The target is the plastocyanin-like domain of outer membrane protein H.8 from Neisseria meningitidis serogroup B, and the binder is a nanobody.

Target sequence: GNCAATVESNDNMQFNTKDIQVSKACKEFTITLKHTGTQPKASMGHNLVIAKAEDMDGVFKDGVGAADTDYVKPDDARVVAHTKLIGGGEEASLTLDPAKLADGEYKFACTFPGHGALMNGKVTLVD

Starting nanobody: QVQLVESGGGLVQPGGSLRLSCAASGITYSYVIMGWYRQAPGKQRELVARSISEDLTVYADSVKGRFTISRDNDKSTVYLQMNSLKPEDTAVYYCNILELNLAEESVRGSWGQGTQVTVSS

Co-folded model of the target and the binder:
Amino acid sequence: GNCAATVESNDNMQFNTKDIQVSKACKEFTITLKHTGTQPKASMGHNLVIAKAEDMDGVFKDGVGAADTDYVKPDDARVVAHTKLIGGGEEASLTLDPAKLADGEYKFACTFPGHGALMNGKVTLVD
Amino acid sequence: QVQLVESGGGLVQPGGSLRLSCAASGITYSYVIMGWYRQAPGKQRELVARSISEDLTVYADSVKGRFTISRDNDKSTVYLQMNSLKPEDTAVYYCNILELNLAEESVRGSWGQGTQVTVSS
Repeated sequence: GNCAATVESNDNMQFNTKDIQVSKACKEFTITLKHTGTQPKASMGHNLVIAKAEDMDGVFKDGVGAADTDYVKPDDARVVAHTKLIGGGEEASLTLDPAKLADGEYKFACTFPGHGALMNGKVTLVD
Repeated sequence: QVQLVESGGGLVQPGGSLRLSCAASGITYSYVIMGWYRQAPGKQRELVARSISEDLTVYADSVKGRFTISRDNDKSTVYLQMNSLKPEDTAVYYCNILELNLAEESVRGSWGQGTQVTVSS
């Protein structure tokens, strides 16, 4: 099956989906995040960060002080994968092993300070 | 429309202090993120401080320990206390407010016109 997905984000603090489907059949899965807006990274930056639903609040809190690492705490064991932070007109990718999603319920979110309240969704492992 | 009025900028010697204020009117959403950004000549606008809630703040590394953001939600006002000012802090400082409506999944952002801070000997 297809082992890649594209997710868009914008100047209205939205992702264009609430669910990213990741195929179990893939040895490696790639998610590309695009920022379709025009605002700079410093004011409307977005990333895409994957962690278990139960861990995401801690990932947010620990990321607010981590500007130099894209608002993700360095070596955060709860984070499966994340993109770098991007501004309008930019894109970035992450790769992950779908097997790492099998042990729970996973979510994706933007960890730019304050964005996670609107910018989140689920990651669904599918056949 | 949200209107933002910044004040408190000016000329100050190195080591001095300034307190910036940003008063907002027309706020209609209850979940509000408030912050300060700055832009020096020839540089991109950068985050200085952001108050996500009363208990959760973010600072740029270059200002930690010297600047303090605070907010008065009853007055819809955000402040930036700037101590131990350095020439490198010279910039136009901009107030930014994001209003979030979680039920409608929408956001409304506003910027002030900026206030000049100049730190020179």

The target's site is mostly loops, including Asn12 to Gln14, Ser43 to Met44 and Phe112 to Gly114, with helices supplying Lys61, Val64 and Leu118. Numbering runs sequentially along each chain, and every mutation is in the binder. All structures and outcomes here are computed: plausible, but untested by experiment.

## Candidate 1

In the binder's CDR3 loop, Leu100 rests against target Met13 and Leu118, while Glu105 forms a salt bridge with target Lys18. How does p.Leu100Met + p.Glu105Phe fare?

Prediction: The calculation strongly disfavors it and finds no reliable pose. Losing leucine's branched shape may matter, but the mutations cannot be judged separately.

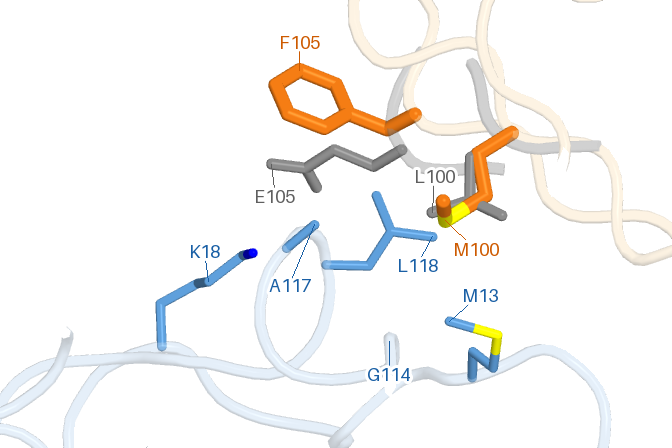
p.Leu100Met + p.Glu105Phe on the earlier pose, with old side chains gray, new ones orange, and target residues including Met13, Lys18 and Leu118 blue. Here and below, any dashes link polar atoms that lie close in one sampled model; a bond that most other predictions lack is treated as absent in the text.

## Candidate 2

Binder Ile33, in CDR1, lies against target Gly114. What if it shrinks along with Leu100, in p.Ile33Val + p.Leu100Ser?

Prediction: This is heavily disfavored, with no dependable pose. Both mutations remove nonpolar surface, which probably weakens packing.

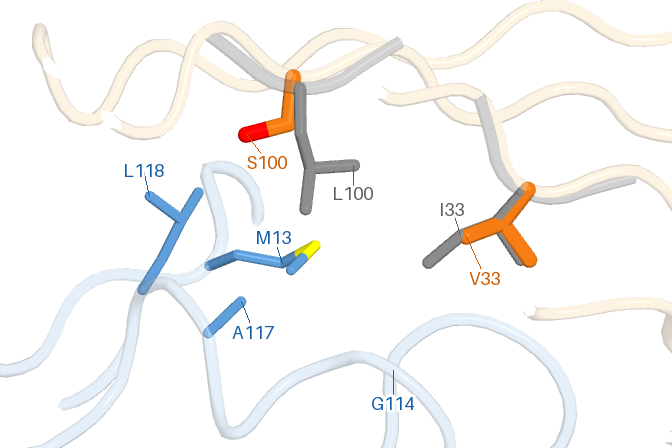
p.Ile33Val + p.Leu100Ser on the earlier pose, near target Met13, Gly114 and Leu118.

## Candidate 3

Next to the salt-bridging Glu105, binder Ser106 grazes target Leu118. What does p.Glu105Asp + p.Ser106Gly do?

Prediction: The pair is disfavored, and its placement is uncertain. Aspartate keeps the charge, and glycine might loosen the loop, but the cause is unresolved.

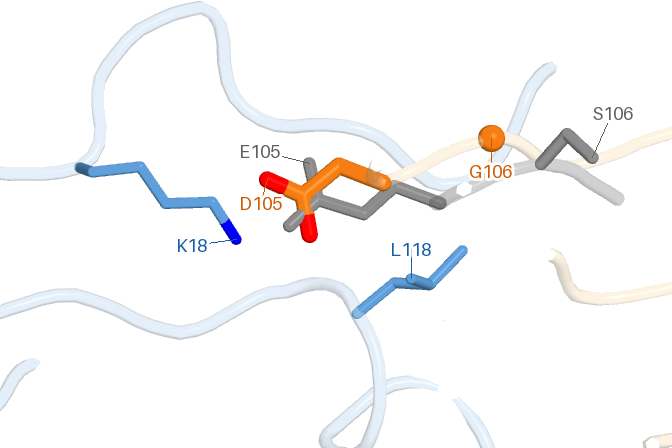
p.Glu105Asp + p.Ser106Gly with target Lys18 and Leu118.

## Candidate 4

Does an aromatic ring, introduced by p.Leu100Tyr, suit the binder position facing target Met13 and Leu118?

Prediction: The calculation strongly disfavors tyrosine, and no convincing pose emerges. As this mutation stands alone, it suggests that the spot fits a compact aliphatic side chain better than a long ring with a polar tip.

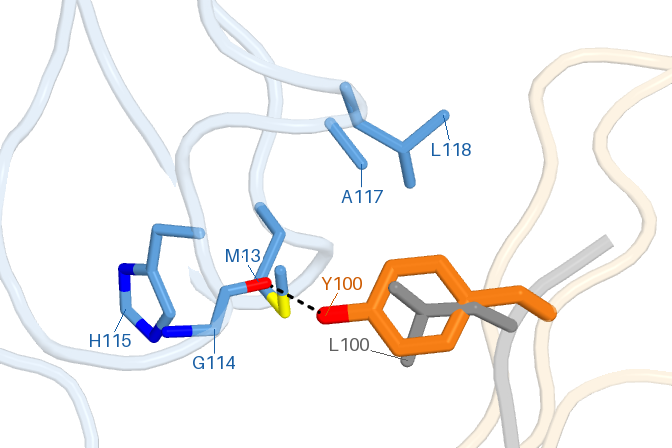
p.Leu100Tyr among target Met13, Gly114, Ala117 and Leu118.

## Candidate 5

Neither binder Asp55 in CDR2 nor Gly109 in CDR3 touches the target consistently. What comes of p.Asp55Gly + p.Gly109Gln?

Prediction: Strongly favored by the calculation, it becomes the best design so far. Gln109 brushes target Gln39 and Met44, while Gly55 makes no lasting contact. Binder Tyr37 gains a hydrogen bond to the target's Ser43 backbone and binder Leu56 reaches target Lys61, although Leu100 leaves target Met13. The nanobody may seat better overall, through either mutation or both.

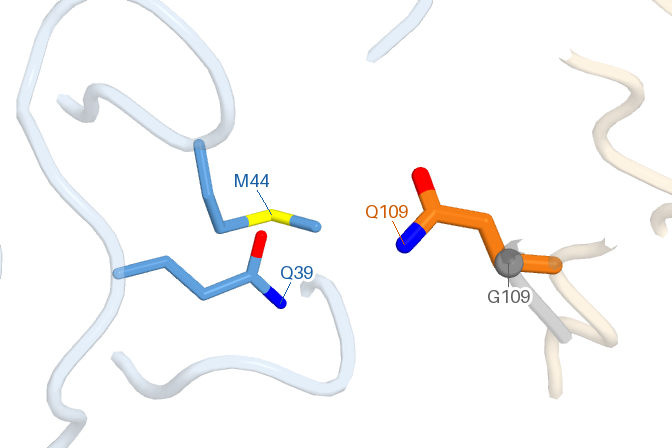
p.Gly109Gln beside target Gln39 and Met44.

## Candidate 6

In CDR2, binder Arg50 hydrogen-bonds to the backbone of target Pro113, and Ile52 covers target Pro113 and Gly114. How is p.Arg50His + p.Ile52Val received?

Prediction: It is sharply disfavored. His50 leans on target Phe112 without the hydrogen bond, and Val52 retains only Pro113. The recent gains at binder Tyr37 and Leu56 vanish too. The shorter side chains probably grip this target loop less well.

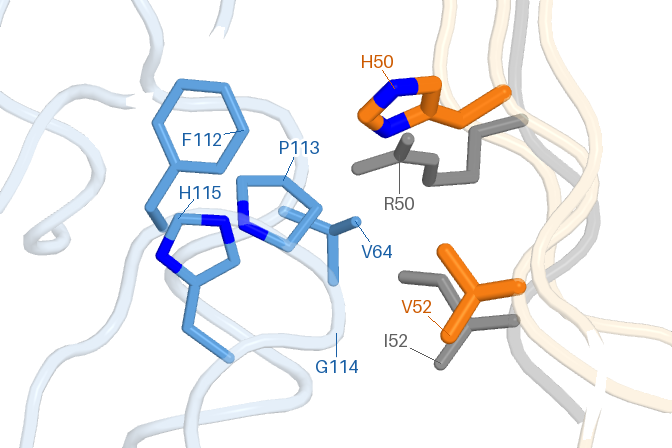
p.Arg50His + p.Ile52Val with target Phe112, Pro113 and Gly114.

## Candidate 7

Binder Val58 in CDR2 touches target Val64 and Pro113, while Val107 in CDR3 meets target Asn12, Met13 and Leu118. What happens when both grow, in p.Val58Trp + p.Val107Arg?

Prediction: The calculation disfavors this by a wide margin. Trp58 adds target Tyr71 and a hydrogen bond to the Val64 backbone. Arg107 bonds to the target's Asn12 backbone and trades Met13 for Gln14. These contacts do not explain the loss, though crowding is possible.

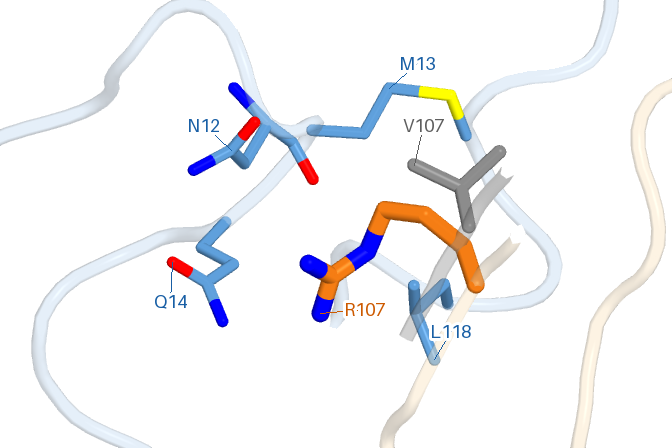
p.Val107Arg with target Asn12, Met13, Gln14 and Leu118.

## Candidate 8

Binder Ile33 and Ile52 both lie on target Gly114, with Ile52 also on Pro113. Where does p.Ile33Val + p.Ile52Glu lead?

Prediction: It is strongly disfavored and yields no trustworthy pose. A carboxylate is probably costly against proline and glycine, which offer no countercharge, though Val33 may share the blame.

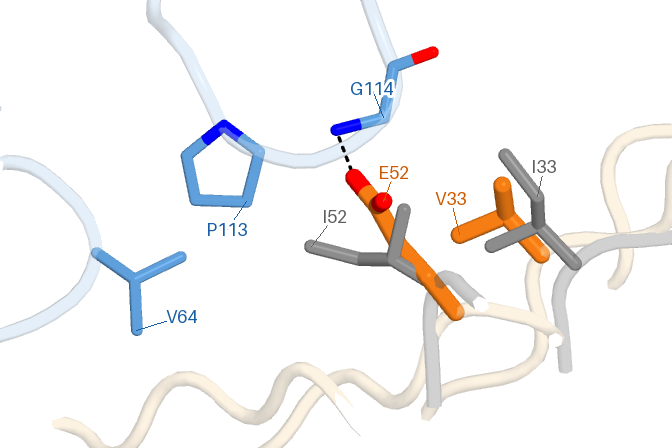
p.Ile33Val + p.Ile52Glu near target Val64, Pro113 and Gly114.

## Candidate 9

Binder Leu56 contacts target Lys61 and Val64, and Leu98 in CDR3 contacts target Met13. What is the effect of p.Leu56Ile + p.Leu98Trp?

Prediction: The candidate is heavily disfavored. Ile56 loses steady contact. Trp98 spreads over target Asn12, Met13 and Met44, while binder Val107 comes off Met13. The large ring may displace its neighbor, and isoleucine's earlier branch may shorten its reach.

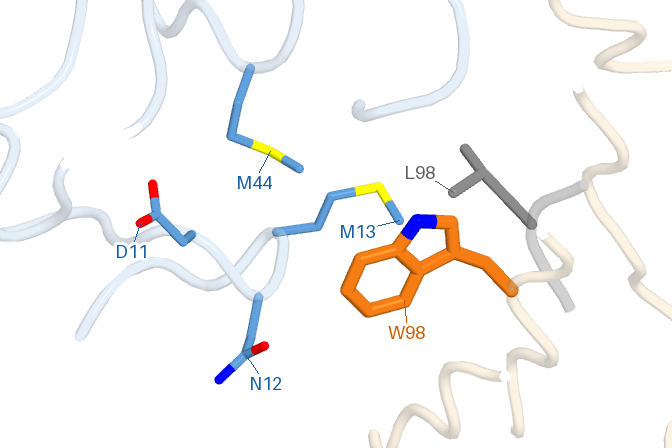
p.Leu98Trp with target Asp11, Asn12, Met13 and Met44.

## Candidate 10

Binder Val58 sits against target Val64 and Pro113. How does trimming it with p.Val58Ala turn out?

Prediction: The calculation favors alanine, making this the best design so far. Ala58 keeps Pro113 and releases Val64. A small side chain may let the surfaces settle together, consistent with the poor showing of the tryptophan candidate.

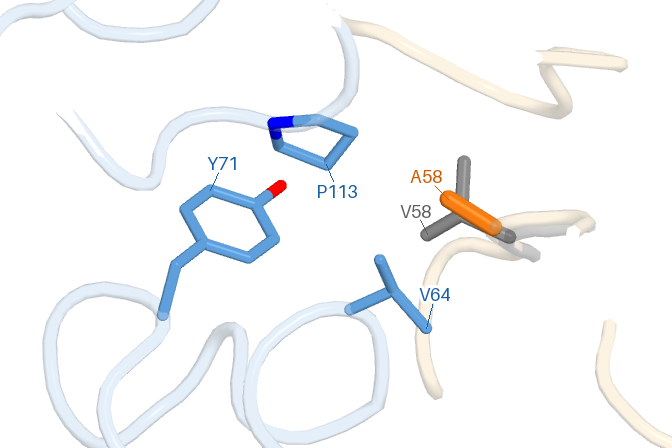
p.Val58Ala with target Val64, Tyr71 and Pro113.

## Candidate 11

Binder Val32 in CDR1 has no stable target contact, whereas Val107 touches target Asn12, Met13 and Leu118. What follows from p.Val32Thr + p.Val107Ala?

Prediction: This pair is favored and is carried forward. Thr32 stays out of contact. Ala107 keeps Met13, and its backbone hydrogen-bonds to both backbone and side chain of target Asn12. Binder Ser106 now meets target Gln14, and Gln109 bonds to target Gln39 while resting on Met44, although Tyr37 loses its hydrogen bond. Less bulk probably lets CDR3 approach more closely, but a contribution from Thr32 cannot be excluded.

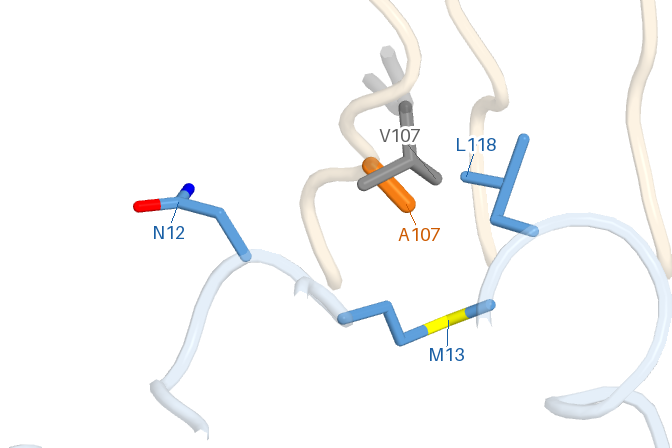
p.Val107Ala with target Asn12, Met13 and Leu118.

## Candidate 12

Can histidine take over the binder's contact with target Pro113 and Gly114, through p.Ile52His?

Prediction: Histidine is strongly disfavored. It finds no steady partner, the pose shifts, and binder Arg50 loses its bond to target Pro113. Together with the valine and glutamate candidates, this suggests a need for isoleucine's size and nonpolar character.

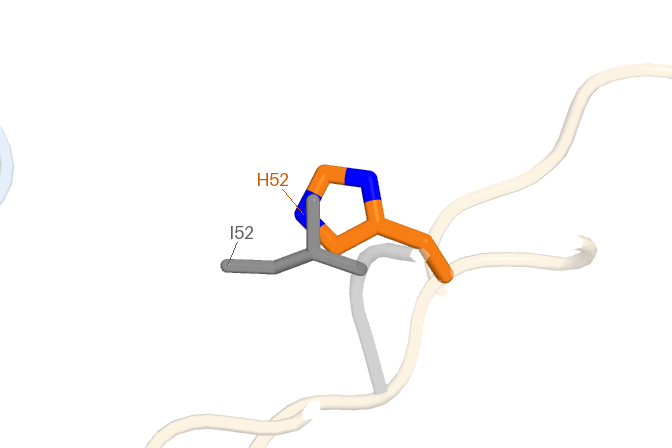
p.Ile52His, with the earlier binder laid onto the candidate's pose and no target residue drawn.

## Candidate 13

Binder Glu105 pairs with target Lys18, and its backbone hydrogen-bonds to target Gln14. What does removing the side chain with p.Glu105Gly do?

Prediction: The calculation is about indifferent, so Glu105 stays. The salt bridge disappears while the backbone bond survives. The charge pair apparently adds little here, so its loss is an unlikely explanation for candidates 1 and 3.

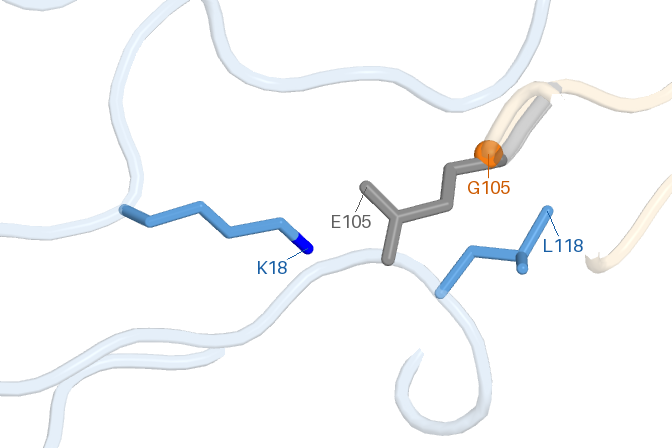
p.Glu105Gly with target Lys18 and Leu118.

## Candidate 14

Binder Ala58 touches target Pro113, while Gln109 engages target Gln39 and Met44. How does p.Ala58Val + p.Gln109Glu compare?

Prediction: It is strongly disfavored. The pose moves, neither new residue holds a contact, and binder Ala107 loses its backbone pairing with target Asn12. Valine restores bulk already disfavored, and glutamate replaces a hydrogen-bond donor with a charge, so both may contribute.

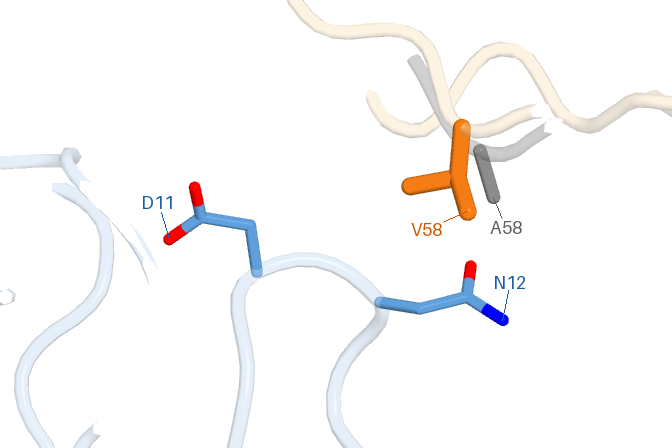
p.Ala58Val, with the earlier binder laid onto the candidate's pose and target Asp11 and Asn12 drawn.

## Candidate 15

Binder Arg50 bonds to the target's Pro113 backbone, and Leu100 rests on target Leu118. What results from p.Arg50Gln + p.Leu100Asn?

Prediction: The calculation again comes down heavily against the change. Both residues touch the same partners, but Gln50 makes no hydrogen bond. Binder Ile52 leaves target Gly114, and Ala107 loses its backbone pairing with target Asn12. Glutamine may lack arginine's reach, and asparagine is probably too polar for Leu118.

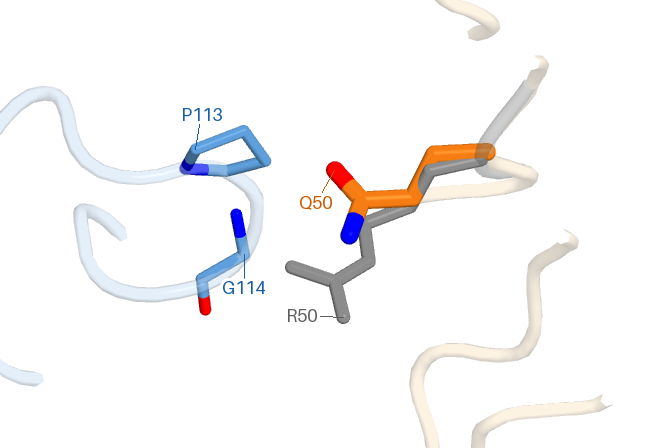
p.Arg50Gln, with the earlier binder laid onto the candidate's pose, near target Pro113 and Gly114.

## What the target wants

The best design overall is candidate 11, carrying p.Val32Thr + p.Asp55Gly + p.Val58Ala + p.Val107Ala + p.Gly109Gln. The calculation strongly favors it over the start and models its interface confidently.

Final nanobody: QVQLVESGGGLVQPGGSLRLSCAASGITYSYTIMGWYRQAPGKQRELVARSISEGLTAYADSVKGRFTISRDNDKSTVYLQMNSLKPEDTAVYYCNILELNLAEESARQSWGQGTQVTVSS

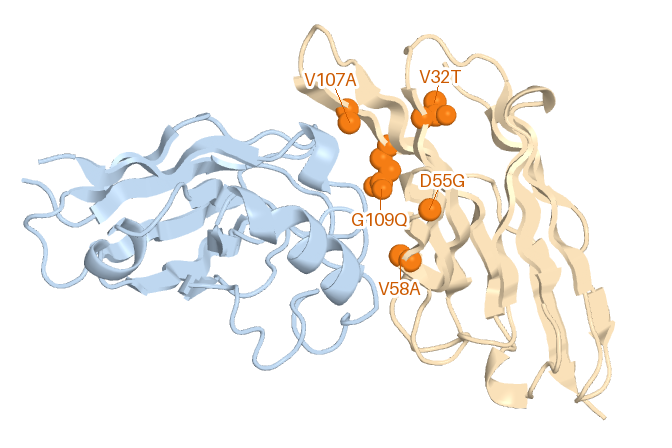
The final complex, with the target pale blue, the binder pale orange and the mutated side chains as orange spheres.

Around target Pro113 and Gly114, the predictions favor aliphatic packing from binder Ile33 and Ile52, a long hydrogen-bond donor in Arg50, and a small Ala58. They favor binder leucines at 56, 98 and 100, facing target Val64, Met13 and Leu118 respectively. Framework Tyr37 and Trp111 rest on target Ser43 and were never varied.

In CDR3, they favor a small residue at 107, whose backbone can meet target Asn12, and a neutral amide at 109 for target Gln39 and Met44. Glu105's salt bridge appears optional.

The predictions argue against polar residues at binder positions 52 and 100, and against added bulk at 58, 98 and 107, even when it brings new contacts. The evidence is firmest for positions 52, 58, 100 and 105, where single mutations were tried.